# A minibinder against a HIT domain-containing protein

The target is a HIT domain-containing protein from Oxalobacteraceae.

Target sequence: MASGKCVFCEILAGRLPAEVVYRDESCIALLDAFPVTRGHLLLIPHLHAQHIEELPAQTVTHLFRLGAEFSSALRKNKEIPATNLMLNNGKAANQHVPHVHLHVVPRRNGDSLWVIWRFFTRFFNPLSYLGRKRRMARDAAYVRNLLDGVRAN

Starting binder: SSDSYEKFVSVILRIFRKVNDDEKDIEYLKNYLKKQEGNDIEVLISFINYLYDFVESEEEFDELLAELFDELFN

Folding the sequences together gives this model.
């Protein structure tokens, strides 16, 4: 019997805290605690599946439609001209939590080398806990304001 | 040397206080840094990532990063 528990399932059940910025019938969106850039979001289906092909097609369609909607909303901020939408499907692709999640990463002009650096180093930040609650709350407010008007369709 | 590391620690604490002035967090950082002599590069990488996460703008990050390197390397 597997000894590990899925952290996203625990968040969905309300047993672990997270900065949830969006919720509908089939998905939530929360802030990544170790963001690549400010406003880095995770879109997570309620249904637990490790691989995207294990999800109902309707859930996959909804997940990516929301990803597109979030990208559009974030890009209303002129300092965010672009986003990356990324889904790591399997351990070999660096899926660190075995529950499907879609990354939405805000991008700024000229940030490519820094973003590459952040992809490789973001989890090696032992100081990240100093002021984290305040930072996460600030970033959540920022993101919620940008996402105002995204519909739960 | 310990003199070099003490300067390193003092610089980090000064810049940290500009973005986080919580005395409990500052005390935690002091104790952490005491244990990290010899891991200076790892501390620096972590601190740079911390500054990026905590600032509100690219300009503020650039200013703090420039100050950090100027104070460490004159």
């Amino acid at each position: 019997m597997a000894s590990g528990k899925c952290v996203f399932c625990e968040i969905l059940a309300g047993r672990l805290p997270a900065e949830v910025v969006y919720r509908d019938e089939s998905c939530i969106a929360l802030l990544d605690a170790f963001p690549v850039t400010r406003g880095h979001l995770l879109l997570i289906p309620h249904l637990h599946a490790q691989h995207i092909e294990e999800l109902p097609a309707q859930t996959v369609t909804h997940l990516f439609r929301l990803g597109a909607e979030f990208s559009s909303a974030l890009r209303k901020n002129k300092e965010i001209p672009a986003t990356n939408l990324m889904l790591n499907n399997g351990k070999a692709a660096n899926q660190h939590v075995p529950h499907v999640h879609l990354h939405v990463v805000p991008r700024r002009n000229g940030d490519s080398l820094w973003v590459i650096w952040r992809f490789f180093t973001r989890f090696f930040n032992p100081l990240s806990y100093l002021g984290r609650k305040r930072r996460m709350a600030r970033d959540a407010a920022y993101v919620r304001n940008l996402l105002d008007g995204v519909r739960a369709n | 040397s310990s003199d070099s590391y003490e300067k390193f620690v003092s610089v980090i604490l000064r810049i940290f206080r500009k973005v986080n002035d919580d005395e409990k967090d500052i005390e935690y950082l002091k104790n952490y840094l005491k244990k990290q002599e010899g891991n200076d590069i790892e501390v620096l990488i972590s601190f740079i990532n911390y500054l990026y996460d905590f600032v509100e703008s690219e300009e503020e990050f650039d200013e703090l990063l420039a100050e950090l390197f100027d104070e460490l390397f004159n």

All structures and binding effects here are computed, not measured.

## Helix 3 and the loop that follows

In this binder, S46->D with E56->P is predicted to leave binding about the same. In helix 3, S46 rests on the target's P126, whereas D46 lies against N125 and L127 and hydrogen-bonds to N125 through its backbone. In the loop, P56 still touches the target's R138 but cannot keep the glutamate's salt bridge. Gain and loss may cancel. The starting binder remains the baseline, the best design so far.

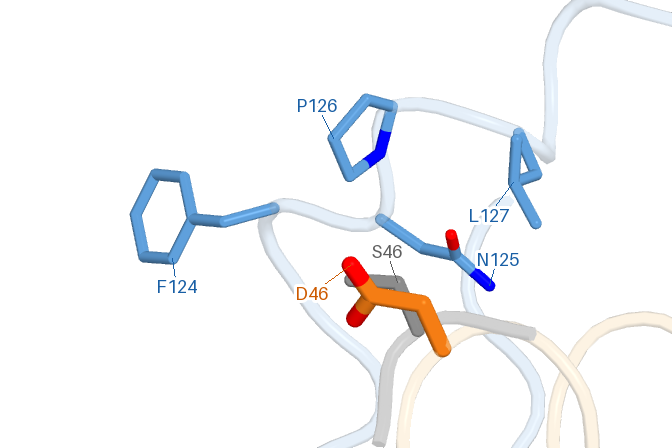
S46->D beside target residues N125, P126 and L127, with the old side chain gray, the new one orange and the target's residues blue. Throughout, dashed lines are the polar contacts of just the one model drawn; the text goes by what most predictions agree on, which may be fewer bonds.

When Y52->E and E56->D are introduced into the baseline, predicted binding declines. Y52, in helix 3, packs against the target's T37, W114 and R118, and glutamate trades all of this for a salt bridge to R108. D56 preserves the salt bridge to the target's R138, so position 52 is the likelier cause, perhaps because a short acid covers that surface poorly.

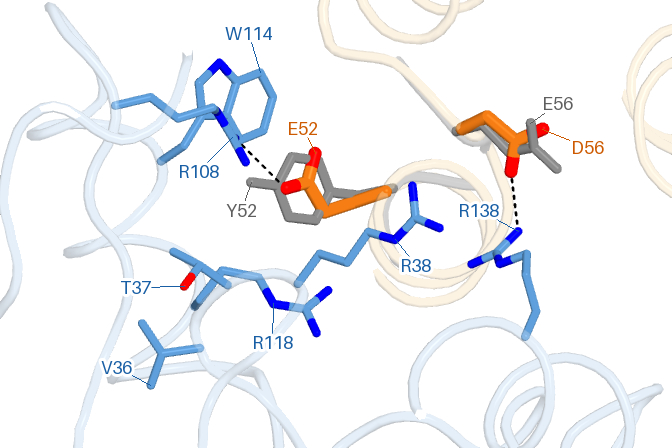
Y52->E and E56->D with target residues T37, R108, W114, R118 and R138.

For the binder carrying Y52->K and E56->N, predicted association is on par with the baseline. K52 only grazes the target's W114 and R118. N56 hydrogen-bonds to the target's R138 and, through its backbone, to R38, while the binder's L65 reaches W114. These contacts may compensate, so the tyrosine ring is not indispensable. The baseline stays.

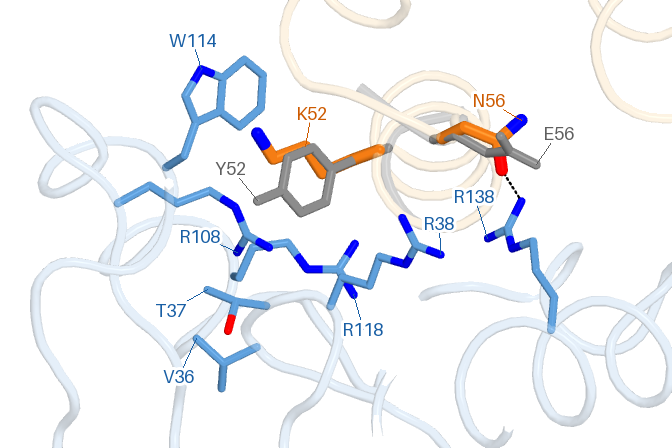
Y52->K and E56->N with target residues R38, W114, R118 and R138.

## Helix 3 and the start of helix 4

Once N49->K and E58->Q are in the sequence, affinity is expected to be lower. N49, midway along helix 3, hydrogen-bonds to the target's W117, R118 and T121. Lysine instead lies along W117 and N125 and bonds to the backbone of T121 and F124. In helix 4, Q58 loses the glutamate's contact with the target's R108. Both mutations make the binder more positive near target arginines, which may explain the decline.

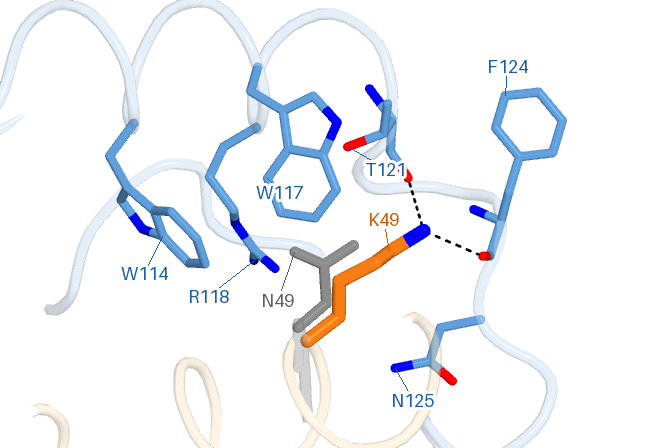
N49->K among target residues W117, R118, T121, F124 and N125.

If S46->V and F47->E are engineered into this binder, the target is predicted to find it a far looser partner. Originally S46 touches the target's P126 and F47 only brushes L127. The mutant cannot be placed reliably on the target, so contacts offer no explanation. In general, valine is a poor helix former, and a charge in place of phenylalanine can unsettle a fold.

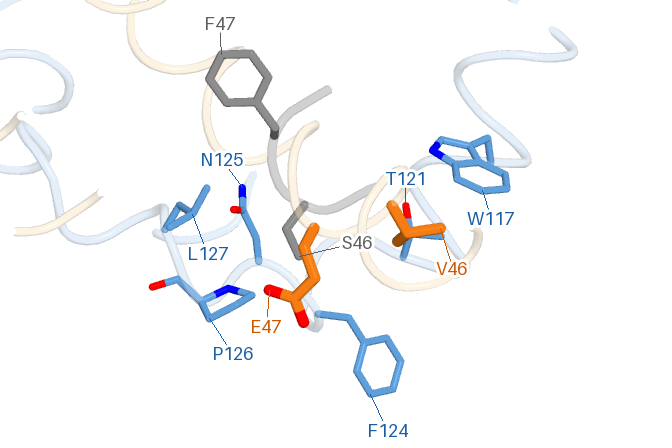
S46->V and F47->E, laid onto the earlier design's pose, near target residues N125, P126 and L127.

In this binder, N49->Q with V55->L makes no clear difference to predicted binding. Glutamine keeps the hydrogen bonds to the target's R118 and T121, though not to W117, suggesting that a longer amide can do much the same job. In the loop, V55 skims the target's R138, and L55 is similarly peripheral to R38 and R138. Neither mutation is kept.

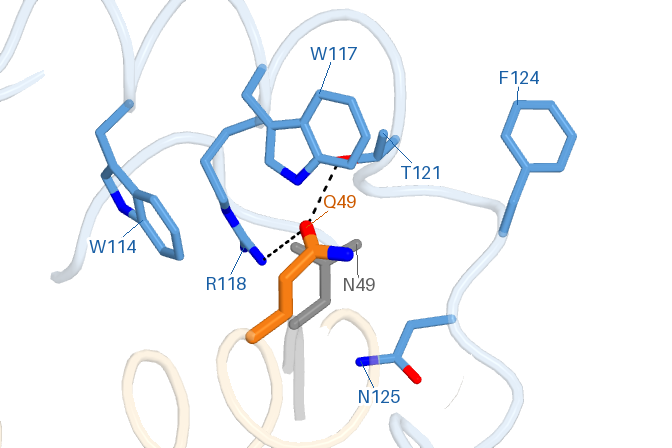
N49->Q with target residues W117, R118 and T121.

## Around the target's L127, L130 and R135

When L29->M and F47->L are introduced into the baseline, predicted binding holds steady. M29, in helix 2, packs against the target's L127 as leucine does, and L47 gives up only a marginal contact with it. Both mutations keep hydrophobic character, which probably explains the tolerance. The baseline is unchanged.

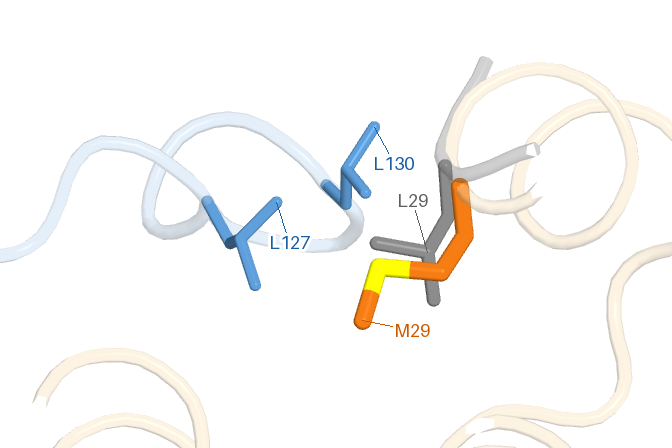
L29->M beside target residues L127 and L130.

For the binder carrying Y32->D and Y50->H, predicted association is disfavored relative to the baseline. Both tyrosines cover the target's L127, and Y50 also packs on L130 and hydrogen-bonds to its backbone. H50 stays on L127 and bonds to its backbone and to N125, but leaves L130. D32, in helix 2, puts a charge against L127. Smaller, more polar side chains seem a poor match for these leucines.

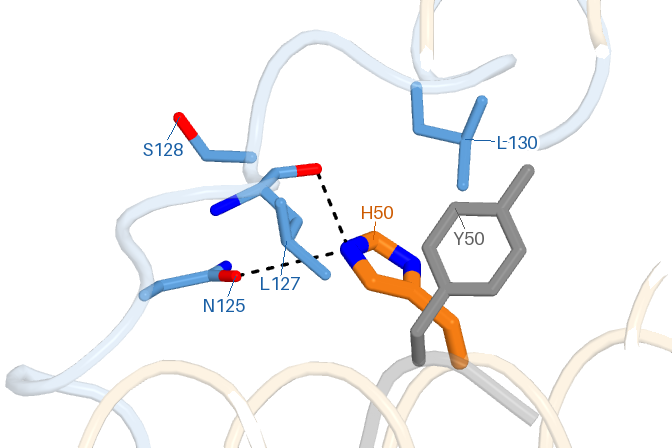
Y50->H with target residues N125, L127 and L130.

Once F54->M and E56->Q are in the sequence, affinity is expected to be higher. At the end of helix 3, M54 retains the packing on the target's R135 and the backbone hydrogen bond to R138, but leaves G131. Q56 loses the salt bridge to R138, still packs there, and bonds through its backbone to the target's R38. The binder's D62 gains a salt bridge to R108. Flexible methionine may let this region settle better, though neither mutation is tested alone. This mutant becomes the baseline.

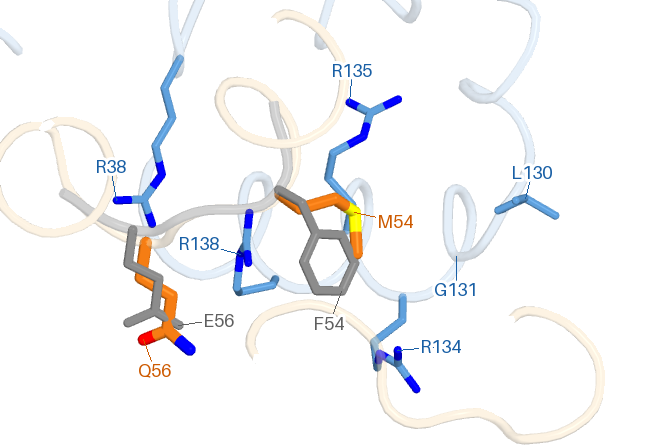
F54->M and E56->Q with target residues R38, G131, R135 and R138.

If D25->V and Y50->M are engineered into this binder, the target is predicted to find it a much looser partner. In the new baseline, D25 of helix 2 touches the target's L130 and hydrogen-bonds to the backbone of G131; valine makes no lasting contact. M50 still covers the target's L127 and L130 but lacks the hydroxyl that bonds to the L130 backbone. The binder's F16, N20 and M54 also lose contacts. Hydrophobic packing alone appears insufficient here.

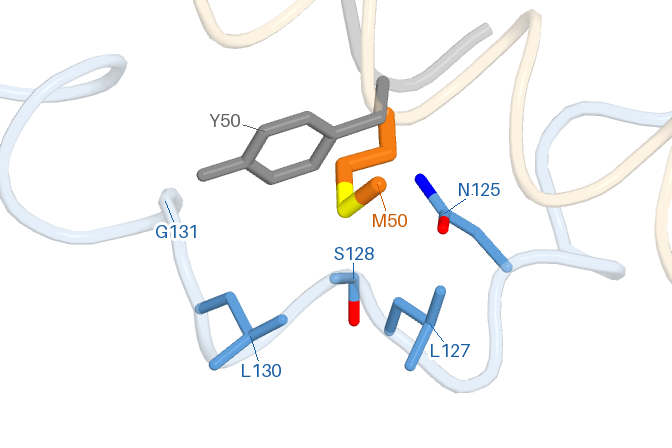
Y50->M with target residues L127, L130 and G131.

In this binder, V19->Y with L29->Y sharply reduces predicted binding. Position 19, in helix 1, has no stable target contact either way. Y29 still packs on the target's L127, but the binder's Y32 shifts from L127 to P126, and Y50 loses its bond to the L130 backbone. The added bulk may crowd the binder's helices, although contacts alone hardly explain so large a drop.

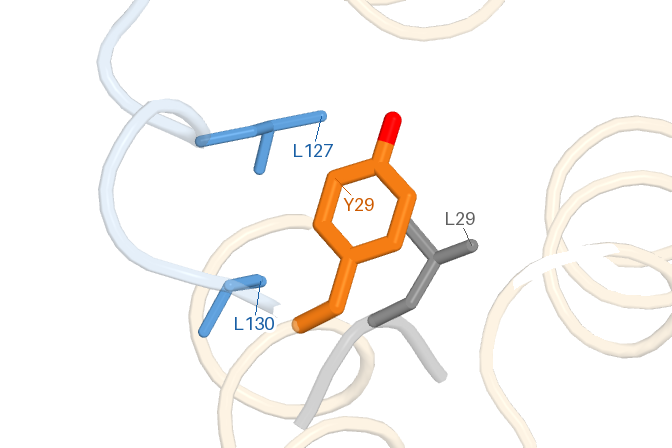
L29->Y beside target residues L127 and L130.

## Along the target-facing side of helix 3

When N49->A and Q56->P are introduced into the baseline, predicted binding is essentially unchanged. Alanine gives up the hydrogen bonds to the target's W117, R118 and T121 and simply rests on W117. P56 keeps the backbone bond to the target's R38 but no longer packs on R138. New contacts from the binder's Y32, S46 and F47 along the target's N125 to L127 may offset these losses. The baseline stays.

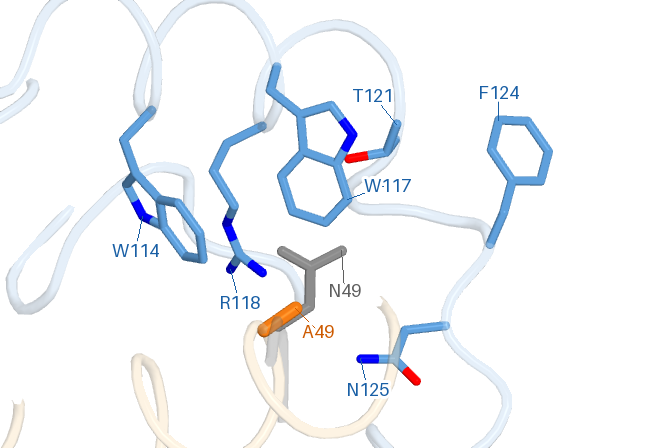
N49->A with target residues W117, R118 and T121.

For the binder carrying I45->M and S46->D, predicted association is favored over the baseline. M45 packs on the target's W117 as isoleucine does, and its longer, flexible chain may fit the ring better. D46 keeps the contact with the target's P126 and adds packing and a backbone hydrogen bond to N125. The binder's N49 now also packs on W117. S46->D gave no gain earlier alongside E56->P, so the credit stays with the pair. Both are carried into the new baseline.

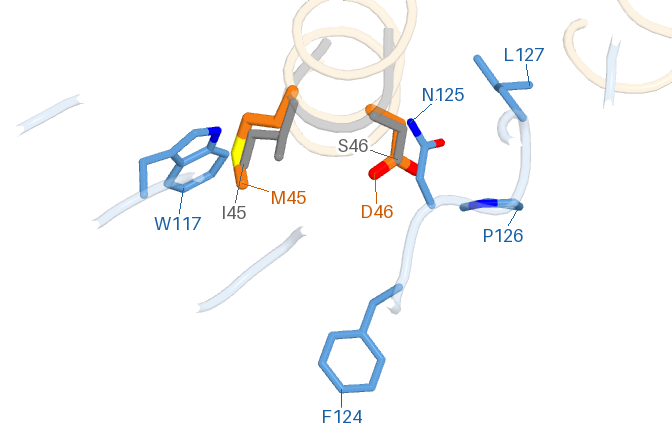
I45->M and S46->D with target residues W117, N125 and P126.

Once D21->P and N49->A are in the sequence, affinity is expected to be lower. Loop position 21 makes no stable target contact before or after. A49 loses the asparagine's hydrogen bonds and now only skims the target's W114, R118 and N125. The binder's N20 also loses its bond to R134, and Y50 its bond to the L130 backbone. Since alanine was tolerated earlier, either the proline or the changed background may matter.

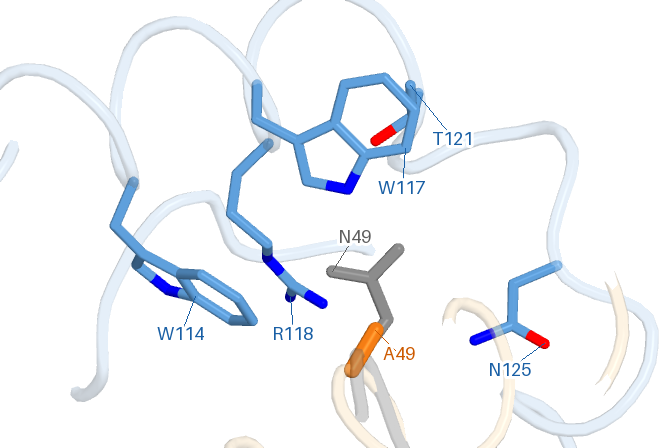
N49->A with target residues W114, W117, R118 and N125.

If N49->A and M54->F are engineered into this binder, the target is predicted to find it a looser partner. A49 packs on the target's W117 and R118 and keeps a backbone bond to R118, but the side-chain hydrogen bonds are gone. The restored F54 touches the target's G131 and R135 but loses the backbone bond to R138, as does the binder's V55. New bonds to the target's R38 apparently do not compensate.

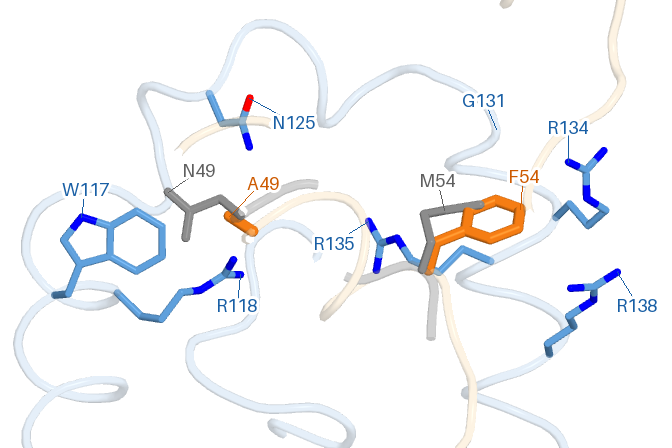
N49->A and M54->F with target residues W117, R118, G131, R135 and R138.

In this binder, M54->F with Q56->P reduces predicted binding. F54 keeps the backbone bond to the target's R138 but packs on G131 instead of R135. P56 touches R138 and loses the backbone bond to R38. Proline at 56 was tolerated in other mutants, while both returns to F54 fare worse, which suggests a preference for methionine without isolating it.

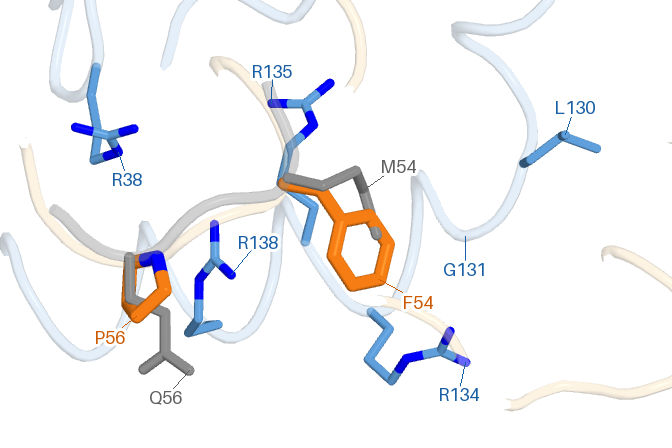
M54->F and Q56->P with target residues R38, G131, R135 and R138.

When Y28->L and Y52->R are introduced into the baseline, predicted binding declines steeply. In helix 2, L28 keeps the contact with the target's L130 but loses the tyrosine's packing and hydrogen bond with Y129. R52 retains the target's W114 but leaves T37 and R118, and backbone bonds from the binder's V55 and Q56 disappear. Repulsion from target arginines is possible, but lysine was tolerated at 52, so losing Y28 may account for much of the drop.

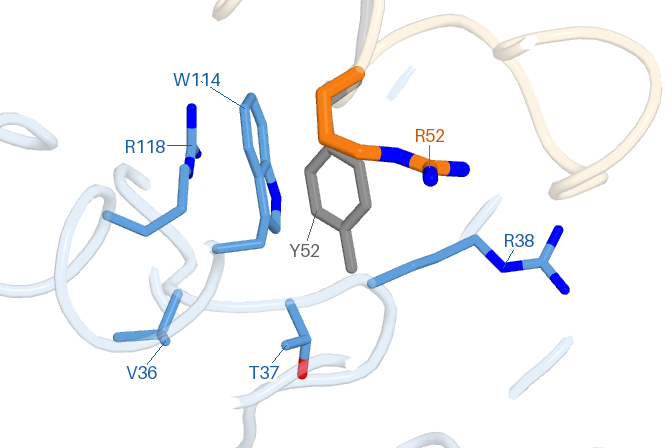
Y52->R with target residues T37, R38, W114 and R118.

## The whole interface

The best design carries I45->M, S46->D, F54->M and E56->Q. It is predicted to bind far better than the starting binder, with a confidently modelled interface.

Final binder: SSDSYEKFVSVILRIFRKVNDDEKDIEYLKNYLKKQEGNDIEVLMDFINYLYDMVQSEEEFDELLAELFDELFN

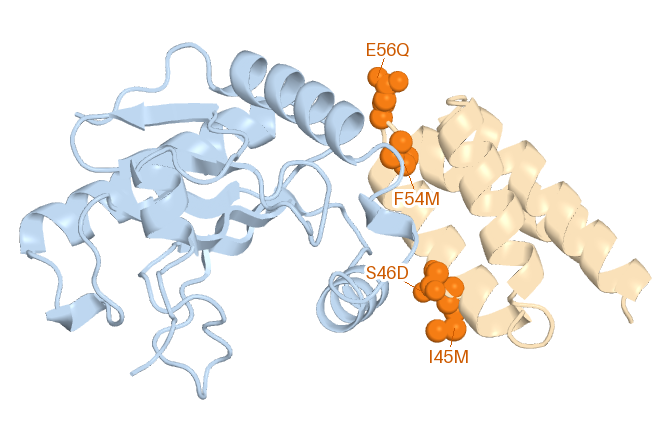
The final complex, with the target pale blue, the binder pale orange and the side chains that differ from the start as orange spheres.

Because the mutations come in pairs, preferences at single positions are inferences. The predictions favor an interface built on helix 3, with M45 on the target's W117, D46 against N125 and P126, and I48, Y52 and helix 4's F61 around W114. An amide at binder position 49 suits the target's R118 and T121, while alanine is tolerated in only one setting.

Around the target's L127 to G131, the predictions favor hydrophobic cover combined with hydrogen bonding: tyrosines at binder positions 28, 32 and 50, leucine or methionine at 29, and aspartate at 25. Toward the target's arginines, they favor methionine at 54 on R135, glutamine at 56 near R38 and R138, and the acids D53, E58 and D62 paired with R118 and R108. A salt bridge from position 56 is not required.

The changes to avoid, as far as the predictions go, are stripping the polar groups from binder positions 25 and 50, adding bulk at 19 and 29, placing an acid at 32, 47 or 52, making 49 and 58 more positive, and replacing Y28 and Y52 together.